Designing a minibinder against a Bacteroidota antibiotic biosynthesis monooxygenase

The target is an antibiotic biosynthesis monooxygenase from Bacteroidota, possibly one domain of the full protein.

Target sequence: MKISWKWGAGLLLTVLSLNVHAQDANLKKLPSNQTSSFAVPDNSVTIIAWTQIKAGSEERVAKATRIMTDKIRKNEPGSLIFEAHQGSIAPGTIIFYEVFRDQAAFEIHKNSAHVKEWFQAIEGLTTTPMNVNLVNNFDTYTKK

Starting binder, 63 residues: MIYLDPNEAIDFLGRRHDRASKRMAIILVELIAANEPFEFYRDDDGTWKLRALEDGIIYELPD

A model of the two together, with the target as the first chain:
């Protein structure tokens, strides 16, 4: 039986044949995909950033975001991953997961016209400032 | 049990660059954005878990 990604929906409808316990019903094991063959460079810069979208502004923000990501793909060879996610638990939230080759690539991104255009396009369409977490790679391997 | 505060949790998950850790980071951010209380911890069984305290849902990283 395949469950769609509707959260909170009763799609687990009903088929108690699945040996679900109360504790199992509360436990959500995230999918196991161990095939990440994509290694990030040692000097890569990871950004996790988010903001809240005003109710009714979702389509305009999504459109502006597609325009920006298209320009990132075309003009920023140092952008290794750039993903925009719409929250499923908090549906008014847009979340960015970004990986840049190094700090210089991140600076090019921050100073680009298409990022400035995005901030201009979403002005007045969000309820919080952009929240940005910079996650730098550093060597945490201590196997000895 | 080892607990990480929200900034530590974001850093931990962001550095791992695998699909499950990315998904959990997104969930954690959603809980922050919704102002919902949560805990991020390494359980006694060695697995990393994100517990949403309001509804009792526990998200678990794969082994």
């Amino acid at each position: 039986m395949k469950i769609s990604w509707k959260w909170g929906a009763g799609l687990l409808l009903t088929v108690l044949s699945l040996n679900v316990h109360a504790q199992d019903a509360n436990l959500k094991k995230l999918p196991s995909n161990q095939t990440s063959s994509f290694a990030v460079p040692d000097n890569s810069v990871t950004i996790i950033a988010w903001t809240q979208i005003k109710a009714g502004s979702e389509e305009r923000v999504a459109k502006a975001t597609r325009i920006m990501t298209d320009k990132i793909r075309k003009n920023e060879p140092g952008s290794l991953i750039f993903e925009a996610h719409q929250g499923s638990i908090a549906p008014g939230t847009i979340i960015f997961y970004e990986v840049f080759r190094d700090q210089a690539a991140f600076e090019i991104h921050k100073n680009s016209a298409h990022v400035k255009e995005w901030f201009q396009a979403i002005e007045g369409l969000t309820t919080t400032p952009m929240n940005v977490n910079l996650v730098n790679n550093f060597d945490t391997y201590t196997k000895k | 049990m080892i607990y990480l505060d929200p900034n530590e949790a974001i850093d931990f998950l962001g550095r791992r660059h695998d699909r499950a850790s990315k998904r959990m980071a997104i969930i954690l951010v959603e809980l922050i954005a919704a102002n919902e209380p949560f805990e991020f911890y390494r359980d006694d069984d060695g697995t990393w878990k994100l517990r949403a305290l309001e509804d009792g849902i526990i998200y678990e990283l794969p082994d």

The site spans a sheet face (including target I48, W50, I95 and V135), a stretch from N26 to V40, and the G87–A90 loop. The binder meets it with two helices and its fourth strand. All structures and binding effects here are computed by a model, not measured.

Mutant 1. With D to L at position 11 and E to T at position 30, predicted binding is much weaker. Binder L11, in helix 1, packs against target V135. In helix 2, however, T30 loses the hydrogen bonds that E30 makes to the backbone of target S88, I89 and A90.

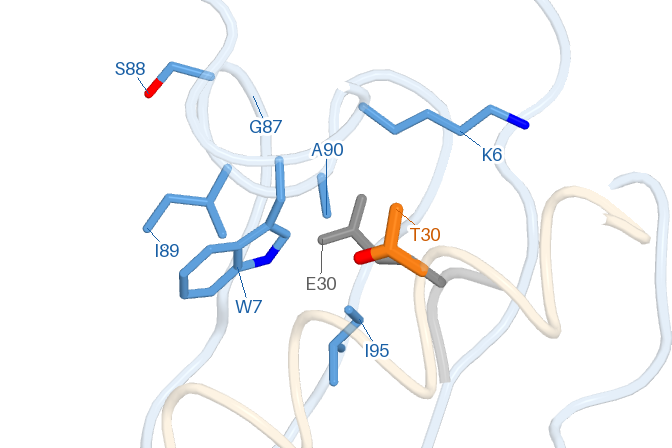
E to T at position 30 near target G87–A90 and I95, with the old side chain gray, the new one orange and target residues blue. These views use one predicted model apiece and draw its polar contacts as dashes; some don't hold up in repeat predictions, and the text doesn't count them.

Mutant 2. On its own, E to T at position 30 is predicted to weaken binding. Threonine touches target I89 and A90, but probably lacks the reach and charge to engage their backbone. The smaller loss suggests that binder L11 adds to the damage in mutant 1.

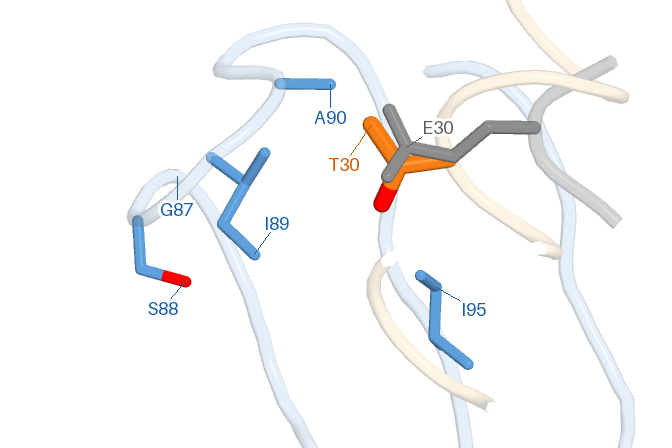
E to T at position 30, with target G87–A90 and I95.

Mutant 3. Changing R to H at position 19 and L to V at position 31, both in helix 2, makes the modelled interaction stronger. Binder R19 lies against target P31 and N33, whereas H19 packs against Q34 and F38. The backbones of binder H19 and A20 now hydrogen-bond to target Q34. Binder V31 makes no lasting contact, so position 19 is the likelier cause, though it is not tested alone. This becomes the current lead.

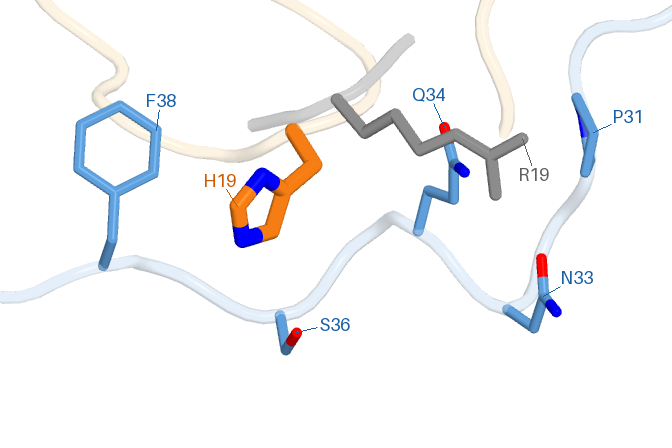
R to H at position 19, with target P31, N33, Q34 and F38.

Mutant 4. Together, I to M at position 27 and A to L at position 33 are expected to hurt badly. In helix 2, M27 only grazes target I89, where I27 packs. Binder L33 touches target W50, Q52 and T93 but loses alanine's backbone hydrogen bond to Q52, perhaps through crowding.

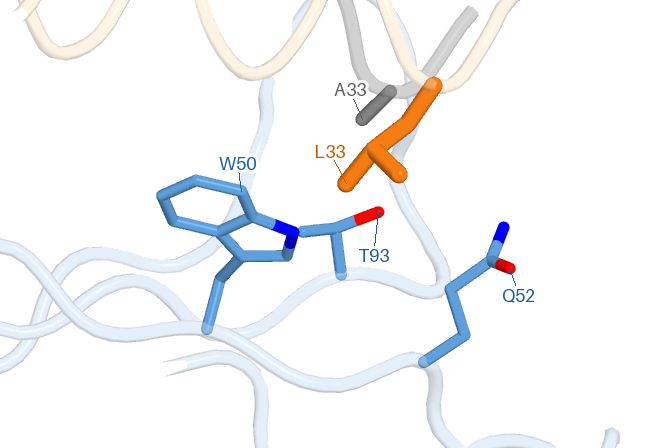
A to L at position 33, with target W50, Q52 and T93.

Mutant 5. The substitution D to R at position 18 is predicted to weaken binding sharply. The model finds no reliable pose. Binder D18, in the loop between the helices, only brushes target Q34–F38, so contacts do not explain the loss. Aspartate may instead stabilize the start of helix 2.

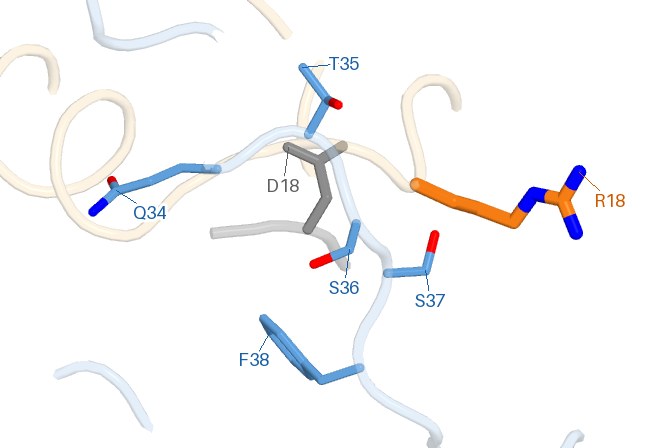
D to R at position 18, overlaid on the earlier pose beside target Q34–F38.

Mutant 6. With N to Q at position 7 and R to Q at position 23, the design is inferior by the score. Binder Q7 keeps the hydrogen bond to target N133, and Q23 still touches target L30. Binder I27 slips off target I89, but the cause of the decline is unclear.

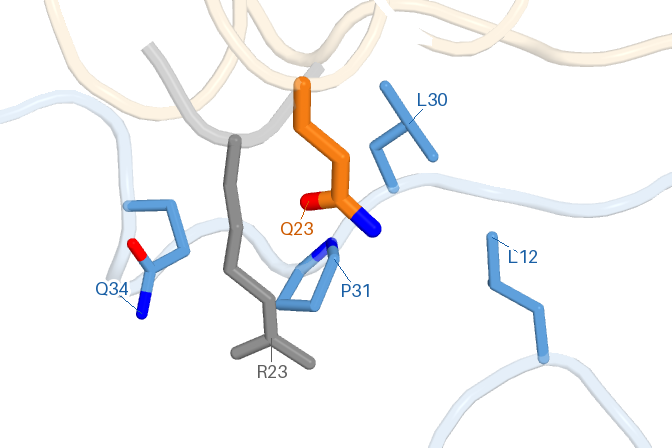
R to Q at position 23, with target L30, P31 and Q34.

Mutant 7. After D to L at position 18 and A to S at position 20, the modelled interaction gets much weaker. No dependable pose emerges. Binder A20 sits against target Q34 in the current lead, so either substitution could matter, but removing D18 is shared with mutant 5.

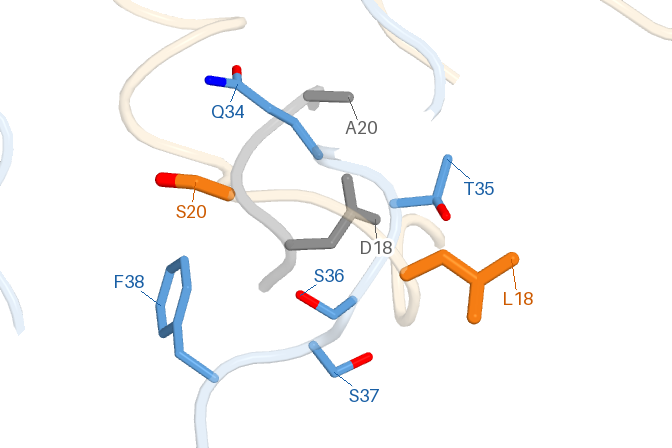
D to L at position 18 and A to S at position 20, overlaid on the earlier pose beside target Q34–F38.

Mutant 8. Combining D to Q at position 11 with E to D at position 30 is predicted to strengthen binding. Binder Q11 hydrogen-bonds to the backbone of target L134 rather than N136, and packs against V135. Binder D30 keeps the backbone bonds to target S88–A90, and binder A34 settles against I89 and A90. The shorter acid may draw helix 2 closer, though the credit cannot be divided. Both substitutions enter the current lead.

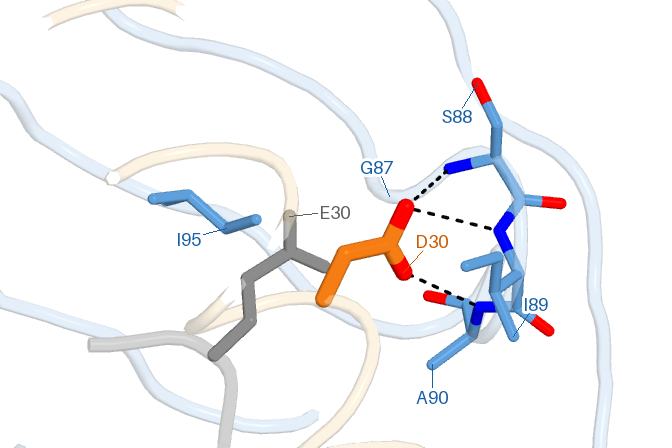
E to D at position 30, with target G87–A90 and I95.

Mutant 9. With H to Q at position 19 and Y to M at position 41, predicted binding is about the same. Binder Q19 rests on target F38 as histidine does, and position 41, in strand 2, makes no steady contact either way. Neither is kept.

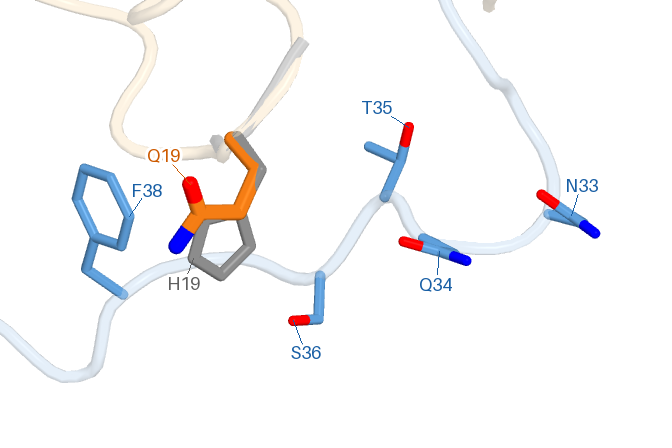
H to Q at position 19, with target N33–S36 and F38.

Mutant 10. Changing H to E at position 19 and P to A at position 62 leaves the modelled interaction essentially unchanged. Binder E19 contacts target N33 instead of F38, while A62, near the C-terminus, loosens its contact with target L30 and S32. Neither the histidine nor the proline appears essential, but the current lead stands.

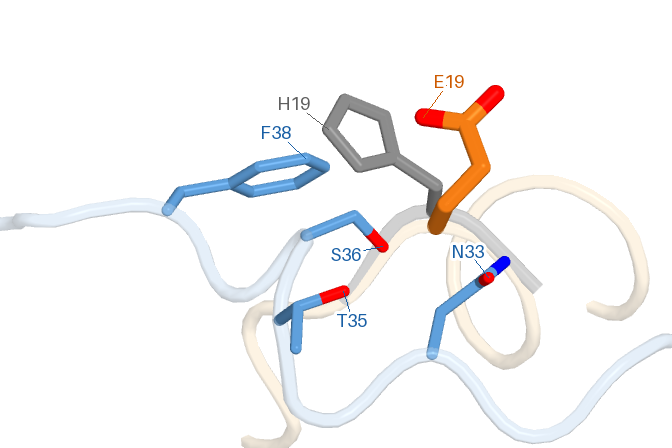
H to E at position 19, with target N33, T35, S36 and F38.

Mutant 11. With D to K at position 18 and A to S at position 34, predicted binding is far weaker. The model cannot place the binder with confidence. Serine may suit target I89 and A90 less well than alanine, but losing binder D18 again accompanies an uncertain pose.

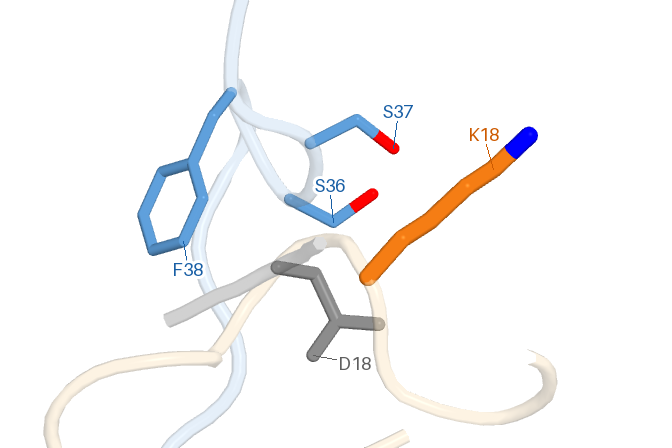
D to K at position 18, overlaid on the earlier pose beside target S36–F38.

Mutant 12. The pair H to M at position 17 and I to M at position 26 is expected to hurt. In the binder's loop, M17 reaches target V99 but gives up histidine's hydrogen bond to T46. Binder M26 adds target I95 and Y97, while binder K22 loses its packing against target E83. The added nonpolar contact apparently fails to compensate.

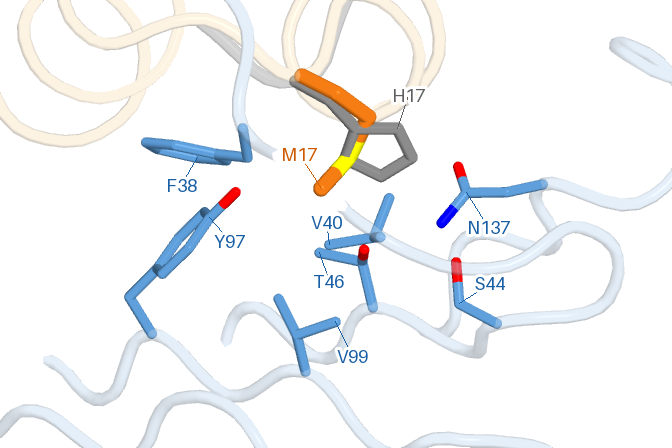
H to M at position 17, with target F38, V40, T46 and V99.

Mutant 13. For G to Q at position 14 with Y to H at position 41, the modelled interaction gets weaker. In helix 1, Q14 fills space beside target T46, I48 and V135 and hydrogen-bonds to the N133 backbone. However, binder Q11 and H17 lose their bonds to target L134 and T46, so the new amide may disturb its neighbours. Binder H41 makes no steady contact.

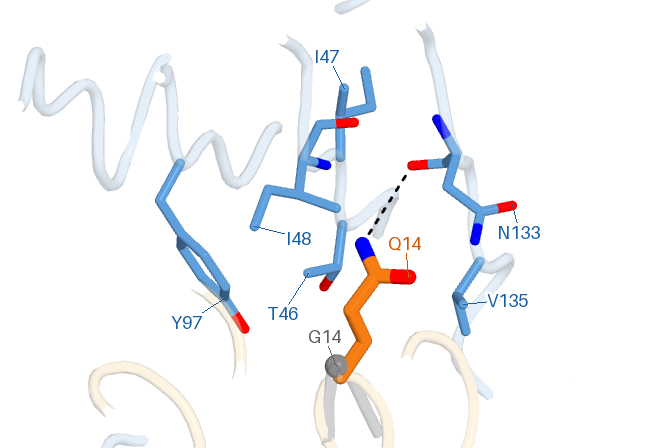
G to Q at position 14, with target T46, I48, N133 and V135.

Mutant 14. Substituting R to N at position 23 and E to Y at position 54 has little effect on predicted binding. Binder N23 trades packing against target L30 and P31 for a hydrogen bond to Q34, and Y54, in a loop, gains contact with target I89. Neither is carried forward.

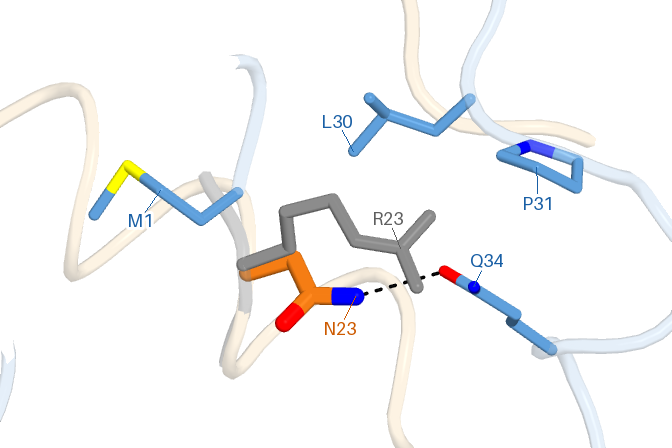
R to N at position 23, with target L30, P31 and Q34.

Mutant 15. Introducing G to Y at position 56 and Y to Q at position 59, both in strand 4, is predicted to weaken binding. The binder shifts, losing contacts from these positions to target N26 and K28, along with the backbone bonds that binder I58 makes to them. Disrupted strand pairing is the likely cost.

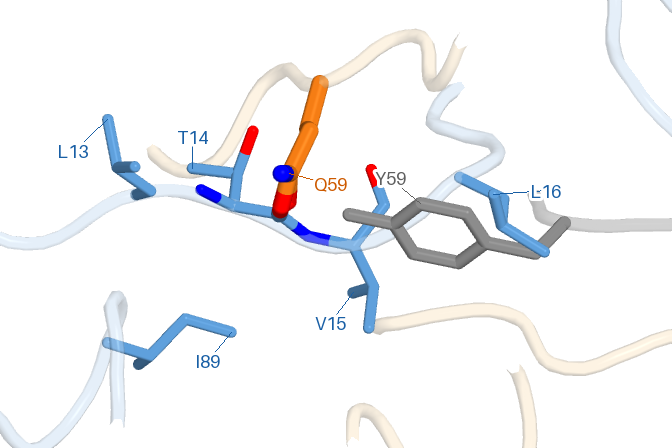
Y to Q at position 59, with the old binder overlaid on the new pose, showing target L13–L16 and I89.

Mutant 16. With K to R at position 49 and E to A at position 60, the design is comparable by the score. Binder R49, in strand 3, remains peripheral. Binder A60 keeps the backbone bonds to target K28 and L30, which need no particular side chain. The current lead is retained.

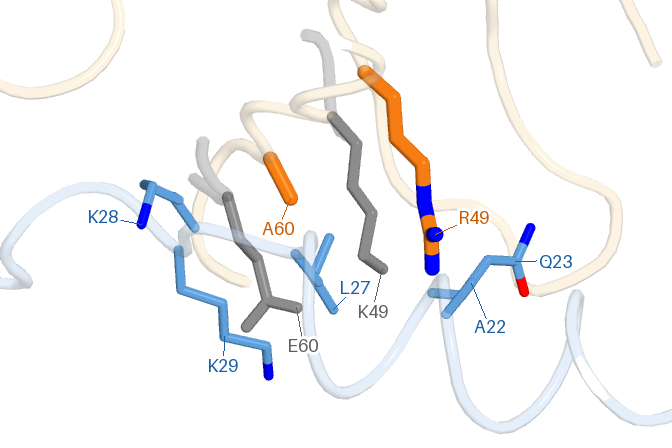
K to R at position 49 and E to A at position 60, with target Q23 and L27–K29.

Mutant 17. Pairing Q to N at position 11 with A to N at position 25 is expected to hurt severely. No reliable pose remains to inspect. Binder N11 may fall short of target L134, or N25 may force a polar group against target I48.

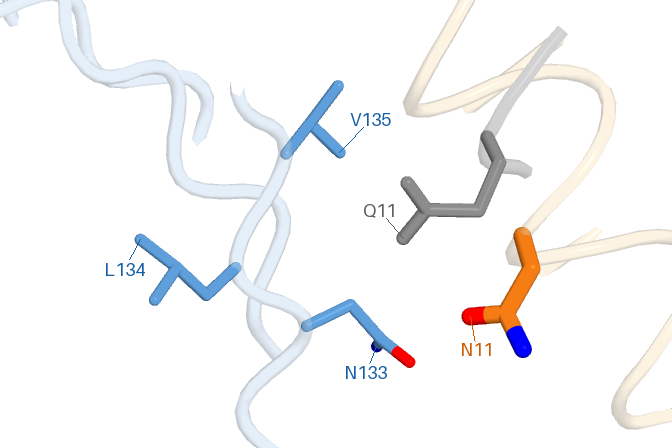
Q to N at position 11, overlaid on the earlier pose beside target N133–V135.

Mutant 18. The substitution G to L at position 14 is predicted to strengthen binding. Where glycine hardly reaches the target, leucine packs against T46, I48, L134 and V135. Binder N7 and Q11 also gain hydrogen bonds to target N133. Unlike glutamine in mutant 13, leucine seems to fill this largely nonpolar space without upsetting nearby bonds. It joins the current lead.

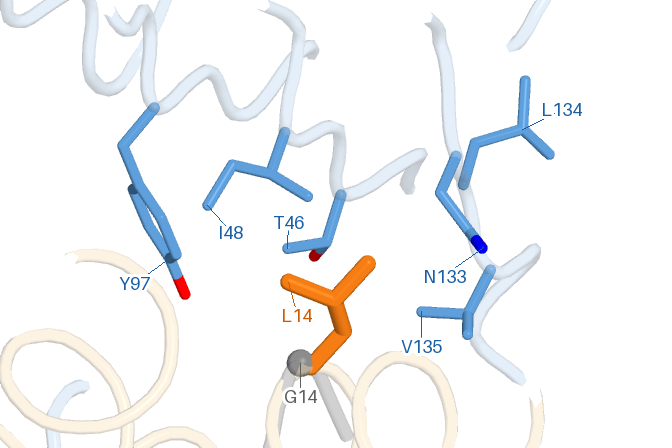
G to L at position 14, with target T46, I48 and N133–V135.

Mutant 18 is the best design overall, with a confidently modelled interface and much stronger predicted binding than the start. It carries Q11, L14, H19, D30 and V31.

Final sequence: MIYLDPNEAIQFLLRRHDHASKRMAIILVDVIAANEPFEFYRDDDGTWKLRALEDGIIYELPD

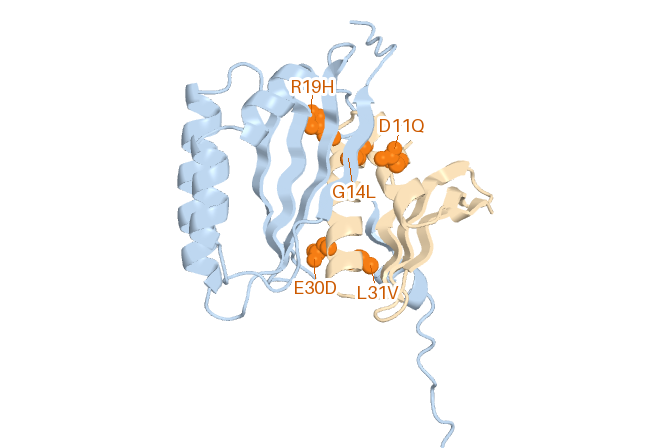
The final complex, with the target pale blue, the binder pale orange and side chains that differ from the start as orange spheres.

The predictions favor leucine at binder position 14, against target I48 and V135, and an acid at position 30, facing the S88–A90 backbone. They also favor keeping the hydrogen bonds from binder Q11 to target N133 and L134 and from H17 to T46, the salt bridge from binder K22 to target E83, and strand 4 paired with target N26–L30. Binder D18 is worth keeping despite its slight contact, whereas positions 19 and 60 tolerate other side chains. The predictions argue against threonine at position 30 and, less certainly because these come from paired substitutions, glutamine at 14 and larger replacements for A25, A33 or G56.